# Fitting a minibinder to anaphase-promoting complex subunit 5

An arginine stands out on this target: it forms a salt bridge with the starting binder, hydrogen-bonds to its backbone and lies against a binder tyrosine. The target is anaphase-promoting complex subunit 5 from grasses (Poaceae), possibly just one domain of it, and the binder is a 78-residue helical miniprotein.

Target sequence: MHAILSIGQQQALFWTIAAAEDMGTAQINGENPRDFLAGLSMNIGLDKFRAATLVCASVAARTRACFLQCWALEIQGKRAEALDELVKICRIHRVFPPEENSAEMEMVAGGLKKNLEVAERVHLLSLYRSACTTGVKTAAEALGLSSLDQ

Starting binder: MDENEDLLFDIFDIAVLIILFHNYEKKHGKYISDSDIVKAAESFFDNIDPSFKSVEEFVEWARDFIENFFDSILDDDD

Co-folded model of the target and the binder:
Amino acid sequence: MHAILSIGQQQALFWTIAAAEDMGTAQINGENPRDFLAGLSMNIGLDKFRAATLVCASVAARTRACFLQCWALEIQGKRAEALDELVKICRIHRVFPPEENSAEMEMVAGGLKKNLEVAERVHLLSLYRSACTTGVKTAAEALGLSSLDQ
Amino acid sequence: MDENEDLLFDIFDIAVLIILFHNYEKKHGKYISDSDIVKAAESFFDNIDPSFKSVEEFVEWARDFIENFFDSILDDDD
């Protein structure tokens, strides 16, 4: 049997997430999620820069998925559910804030342009502003709208 | 009451990806490029089935997904 994740590793990860949920915050074992993932990477022997690349790529992938799902729900008239998808973006960006003009948000923009026209991406930004009070600049970057000037 | 639930799942999914990526590189003695890491993460999150019934079902799927993904793109290069 291939043991990519040992039984102990699975149980530890599950209990860590359950404990964070019980505390009512995004804390995991008293650590913020960024420190938790860095500690996990060190414990298994993964280089911290490789772990950071994986985290950045994951944040981009999640951002893209949430925007696309938001649009799919919006065109179905399911506004409340569409806004809930945008709140998910706000939450992960608060924990793993992309740098200004980040490569990962530029990658999101490239992917969204393949599926959504400018007008649709502008609409998504307006929905984001109504759902979230923070991270609007990052959301605009992810939607490919921050570079409209020069 | 589940205000952090989506965030906790995101963190869990990232943690699983980190573990599986590392195990793949270690098992196969390979160095995976940043570009392929990005492709893997994008594909991983695009293909997560939100209807998984258990952590065990998700992890079993994720393990097979990562193995197949990298086997496919690295074998094509050779």

All structures and outcomes here come from prediction, with no affinity measured. Each step makes swaps in the parent sequence, meaning the best design so far. Residues belong to the binder unless marked as the target's.

## The face around target R62

Step 1 is D10S+F45N. D10 forms a salt bridge with target R62 and touches target I92, while F45 rests on target S58 and A61. The pair is predicted to be neutral, so the parent sequence stays. S10 hydrogen-bonds to target R62 and N45 to target S58 in a shifted pose, which may offset the lost charge and ring.

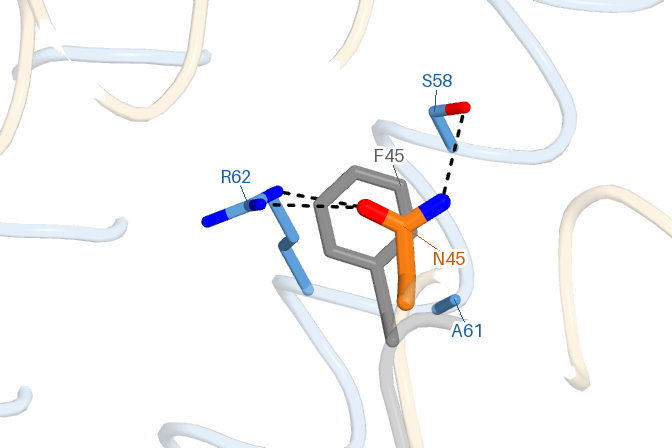
F45N beside target S58, A61 and R62, with the old side chain gray, the new one orange and target residues blue. These views use one predicted model apiece and draw its polar contacts as dashes; the text goes by what most predictions agree on, which may be fewer bonds.

## The start of helix 1 and its neighbours

Step 2 tries N4R+L8A+A15L. N4, in the opening loop, hydrogen-bonds to the backbone of target G24. In helix 1, L8 touches target A20, and A15 hardly reaches target L37 and L40. Computed binding goes up, and this becomes the parent sequence. The binder repositions, with L15 against target I17, A8 against target F14 and A18, and R4 grazing target A18. Redistributing hydrophobic bulk may seat the helix better, though no swap is isolated.

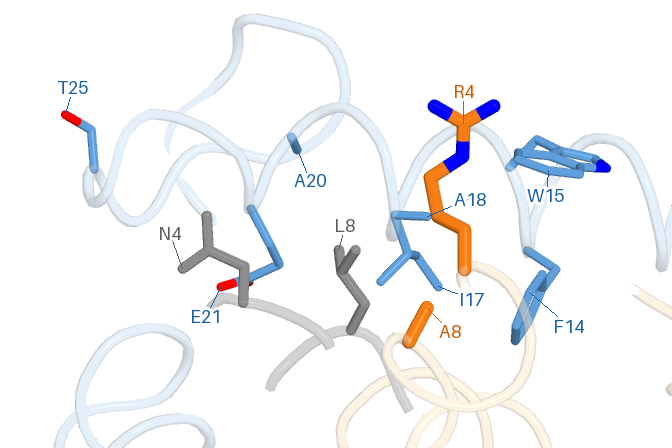
L8A and N4R near target F14, I17, A18 and A20.

Step 3 is D6E+E42S. D6 has no lasting target contact, and E42, in helix 2, lies against target A61 and R64. The result is a poorer predicted binder. E6 gains a salt bridge to target R91, but S42 only skims its neighbours and binder V55 leaves target Q10. Lost packing may outweigh the new bridge in this background.

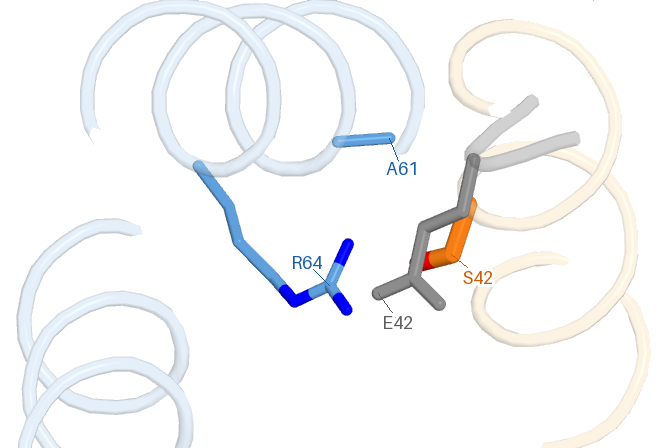
E42S beside target A61 and R64.

Step 4 makes E5D+F9H. Both original residues touch target F14, and E5 also meets target W15. Predicted affinity is much lower. The shorter D5 loses its contacts, while H9 stays on target F14 with a more polar ring. Poorer coverage of this aromatic patch is a plausible cause.

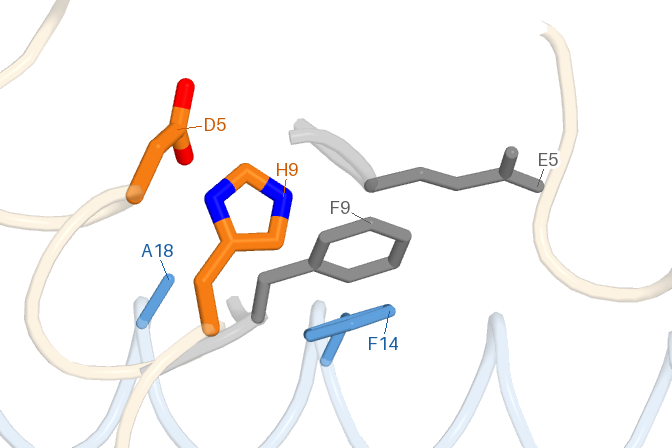
E5D and F9H near target F14 and A18, with the old binder laid onto the new pose.

## The middle of helices 1 and 2

Step 5 combines L7A+K26Q+F45L. L7 grazes target R91, K26 grazes target A3 and I44, and F45 covers target S58, A61 and R62. Computed binding drops sharply. A7 still brushes target R91, Q26 is free, and L45 keeps only target S58. I11 also leaves target I92, so thinner central packing may contribute.

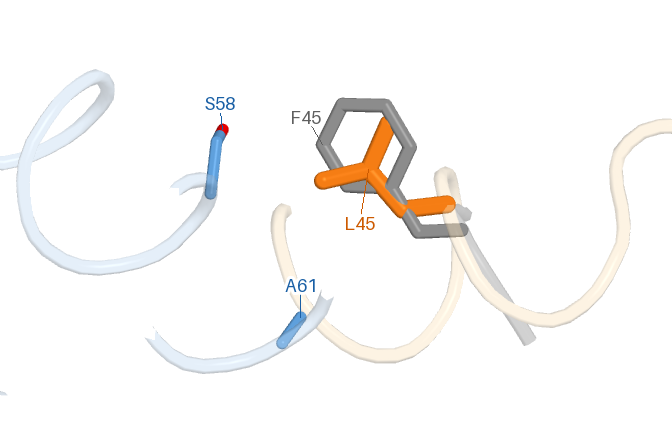
F45L beside target S58 and A61.

Step 6 is D6E+I18V. D6 has no steady partner, while I18 sits on target L54 and V55. Predicted affinity is about the same, and neither swap is kept. E6 just reaches target R91, and V18 retains both hydrophobic partners, suggesting that this spot can spare a carbon.

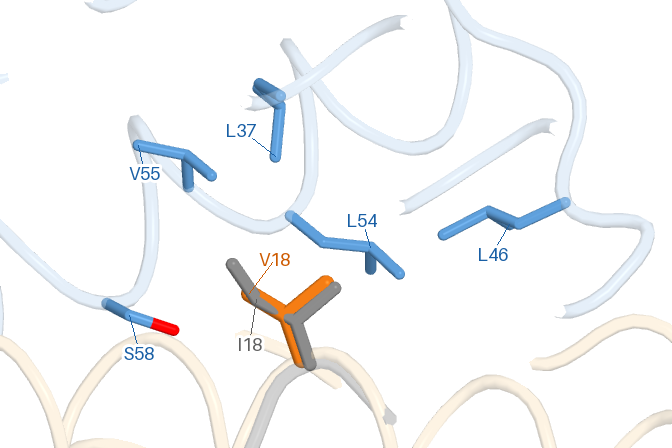
I18V among target L37, L46, L54, V55 and S58.

Step 7 tries D10S+F12L+E42T. D10 now pairs with target R62 and R91, F12 covers target L13, F14 and I17, and E42 meets target A61 and R64. The set is predicted to be strongly deleterious. S10 hydrogen-bonds to target R62, while L12 and T42 make only glancing contact. Since D10S was tolerated in step 1, the cost may come from its companions or from the different parent sequence.

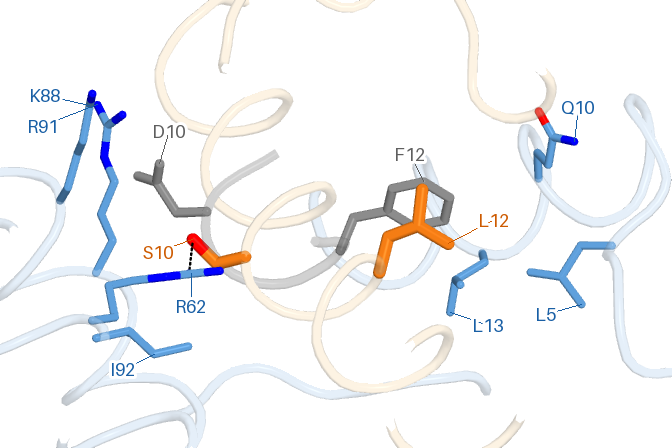
D10S and F12L near target L13, R62, K88 and R91.

Step 8 brings I14E+E25N+F45W. I14 nestles against target S58 and I92, E25 pairs with target R50 (the arginine introduced above), and F45 spans target S58, A61 and R62. This is a far poorer predicted binder. In a shifted pose, E14 forms a salt bridge with target R62, and both E14 and W45 hydrogen-bond to target S58, but N25 loses target R50. The new bonds probably cannot repay that loss and the cost of placing a charge among hydrophobic residues.

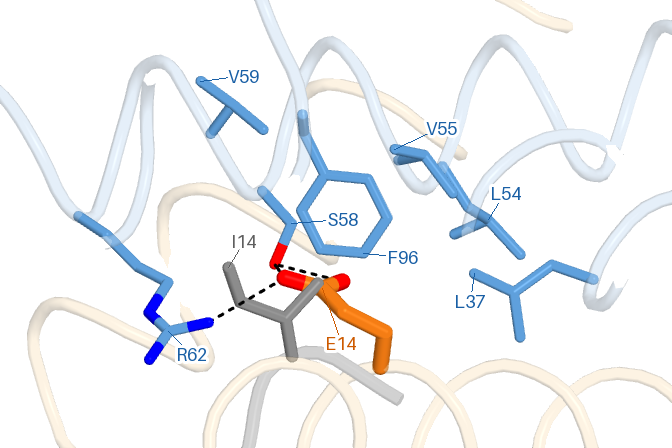
I14E among target L54, S58, R62 and F96.

Step 9 is I11M+E42D. I11 fits among target I17, I92, V95 and F96, and E42 lies on target A61 and R64. Computed binding falls steeply. The pose moves, M11 trades target I17 and I92 for target P33, and D42 scarcely reaches its partners. Either the loss of the branched shape or the shorter acid could be responsible.

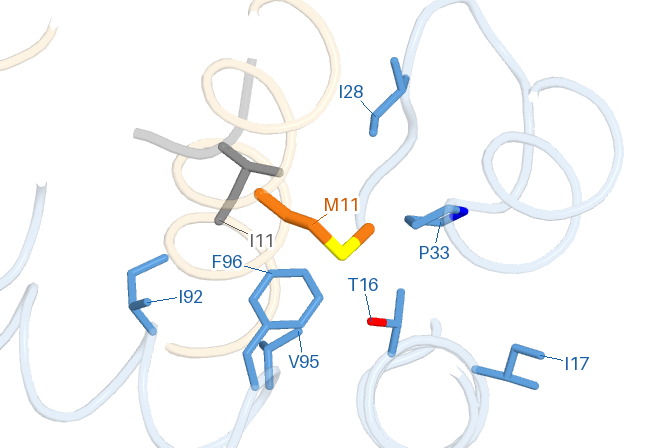
I11M among target I17, P33, I92, V95 and F96.

## Helix 2 and the rim at helix 3

Step 10 makes D34S+V55D. D34, in helix 2, forms a salt bridge with target R50, and binder V55, in helix 3, touches target Q10 and F14. Predicted affinity is higher, making this the new parent sequence. S34 only brushes target T53, E104 and M107, and D55 has no steady partner, so their own contacts do not explain the gain. It may be indirect, since V38 picks up target A57 and E104, and L7 picks up target I92.

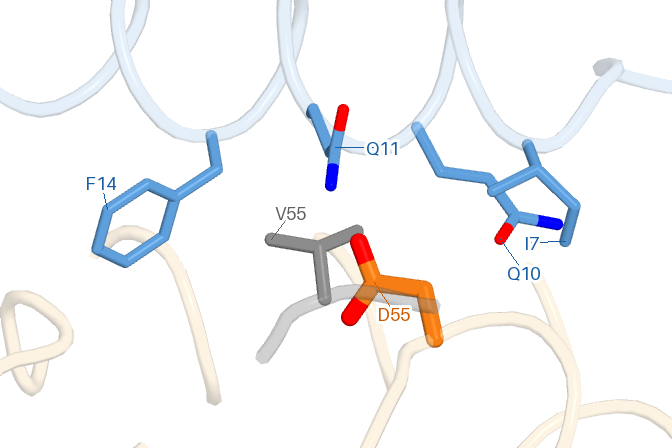
V55D near target I7, Q10, Q11 and F14.

Step 11 tries F12G+V38A+F45M. F12 now only grazes target L13, V38 contacts target A57, E104 and M107, and F45 lies on target A61 and R62. Computed binding goes down a long way. The binder shifts, with M45 keeping its partners, A38 retaining only target M107, and G12 skimming target F14. Reduced packing at 38 and a helix-weakening glycine are both reasonable suspects.

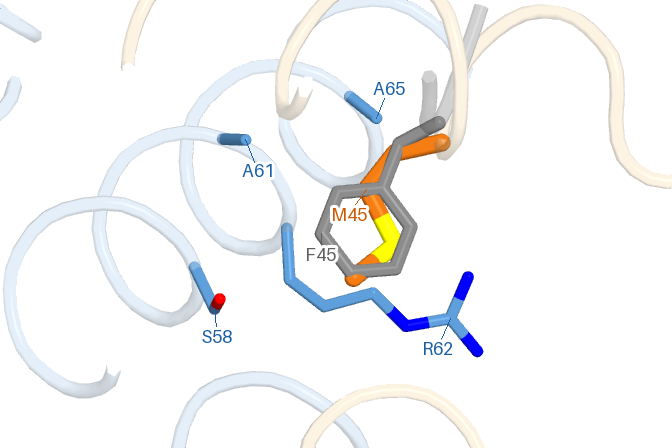
F45M beside target S58, A61, R62 and A65.

## The patch around target R50 and L54

Step 12 is E3V+I18V+D55Y. E3 and D55 have no lasting contacts, and I18 rests on target L54 and V55. The combination is predicted to be neutral and is not carried forward. V3 and Y55 stay unengaged while V18 preserves the packing, which probably explains the small effect.

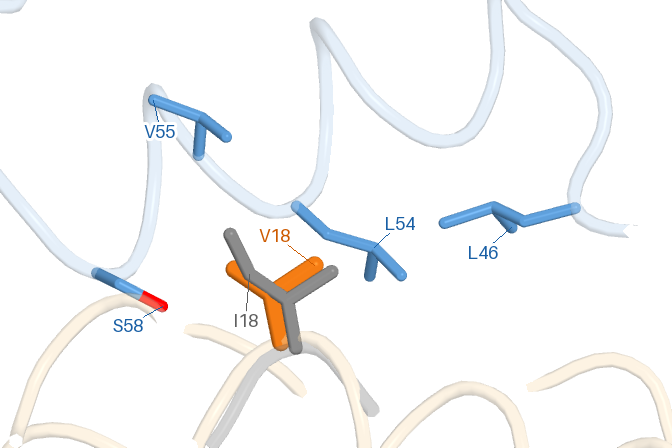
I18V near target L46, L54, V55 and S58.

Step 13 combines E5F+I18T+E25K. E5 is now free of the target, I18 touches target L54 and V55, and E25 pairs with target R50. Predicted affinity is far lower. F5 brushes target Q11 and T18 keeps its neighbours, but the pose shifts and both K25 and Y31 lack contact with target R50. Charge reversal near that arginine likely hurts, as may a hydroxyl on the hydrophobic patch.

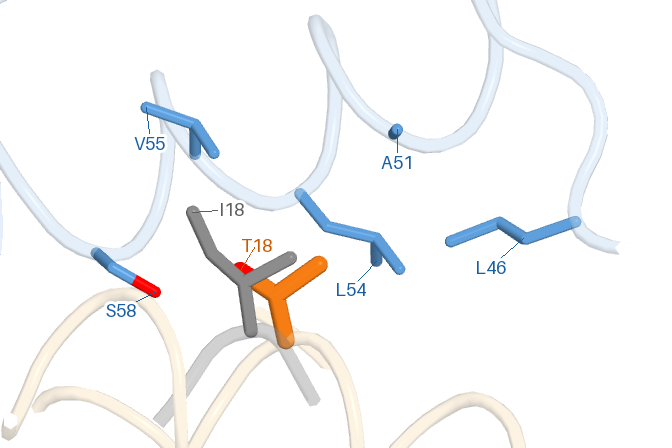
I18T among target L46, A51, L54, V55 and S58.

Step 14 makes E25T+D77Q, replacing the salt-bridge partner of target R50 and a tail residue with no steady contact. The pair is predicted to be highly deleterious. Neither new residue engages the target, the pose moves, and Y31 loses its hydrogen bond to target R50. With position 77 off the interface, losing E25 is the likelier cause, consistent with steps 8 and 13.

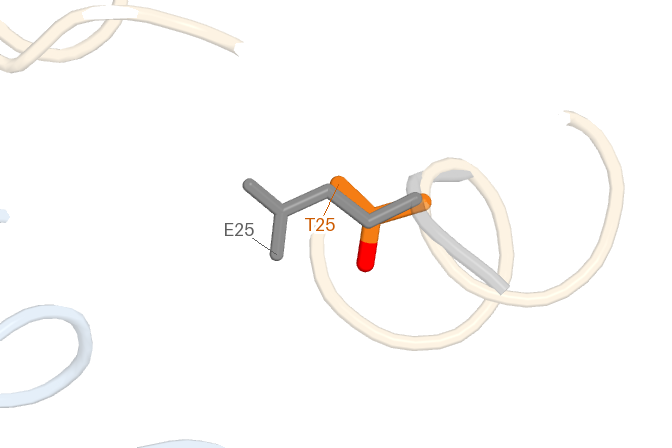
E25T with the old binder laid onto the new pose and no target residue near enough to draw.

Step 15 is I18V+E42S. I18 sits on target L54 and V55, while E42 touches target A61 and now forms a salt bridge with target R64. Computed binding holds level, leaving the parent sequence unchanged. V18 keeps its partners, and S42 still touches target R64 without the bridge. New helix 2 contacts with target A57 and M107 may compensate, and the contrast with step 3 suggests that context matters at 42.

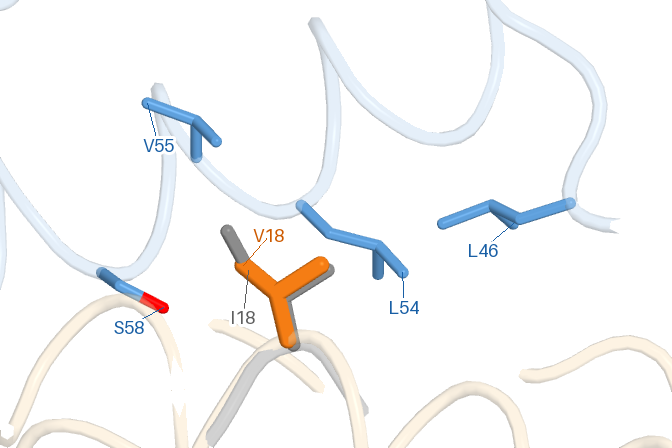
I18V beside target L46, L54, V55 and S58.

## The basic edge at target R62 and R64

Step 16 tries D10E+E42T+F45Y. D10 pairs with target R62, E42 pairs with target R64, and F45 covers target A61 and R62. Predicted affinity hardly changes, so the parent sequence stands. In a shifted pose, E10 keeps its bridge and reaches target K88 and R91, Y45 adds target A65, and T42 loses its bridge. The gains and losses may cancel.

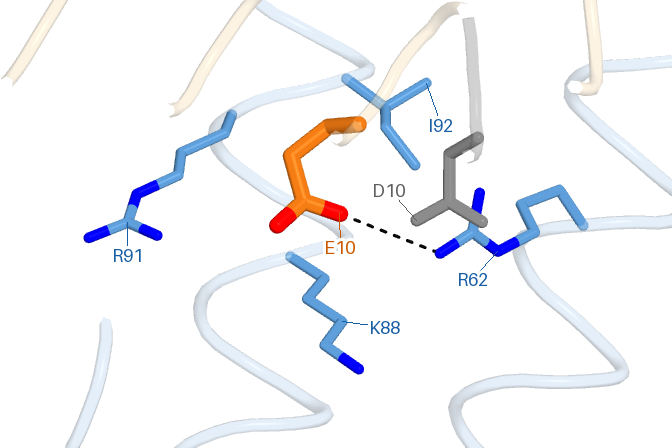
D10E among target R62, K88, R91 and I92.

Step 17 is E5L+F9M+E42M. E5 and F9 have no steady partners in this parent sequence, and E42 meets target A61 and R64. The result is a comparable predicted binder and is not adopted. L5 and M9 remain free, which may be why these positions tolerate change here, unlike in step 4. M42 keeps its neighbours and adds target V108, apparently replacing the salt bridge with packing.

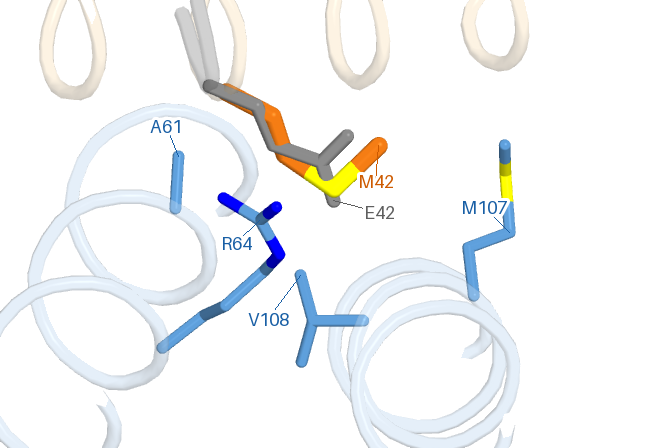
E42M near target A61, R64, M107 and V108.

## What this target wants

The best design comes from step 10. It carries N4R+L8A+A15L+D34S+V55D and is a better predicted binder than the start, with a confidently modelled interface.

Final binder: MDEREDLAFDIFDILVLIILFHNYEKKHGKYISSSDIVKAAESFFDNIDPSFKSDEEFVEWARDFIENFFDSILDDDD

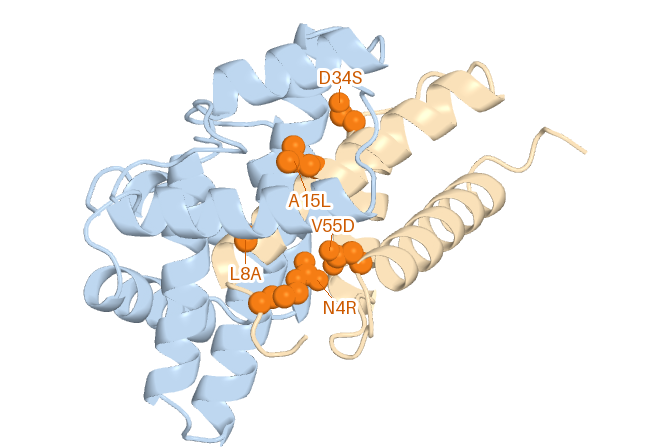
The final complex, with the target pale blue, the binder pale orange and side chains that differ from the start as orange spheres.

The predictions favor a hydrophobic stripe along helix 1: I11 on target V95 and F96, I14 on target S58 and F96, L15 on target F36, and isoleucine or valine at 18 on target L54 and V55. Helix 2 adds V38 against target A57 and M107, and F45 against target A61 and R62. Tyrosine and asparagine at 45 both appear in neutral combinations, so a ring may not be essential.

Around that core, the predictions favor acids facing the target's arginines. The strongest case is E25, which holds target R50 alongside Y31 and the I32 backbone, as every design replacing it has much lower computed binding. D10 at target R62 and E42 at target R64 look more negotiable, with glutamate at 10 and methionine at 42 among the tolerated options.

The predictions argue against removing the acid at 25, putting polar side chains at 14 or 18, or combining glycine in helix 1 with a smaller residue at 38. Those swaps all came with others, so each warning is an inference.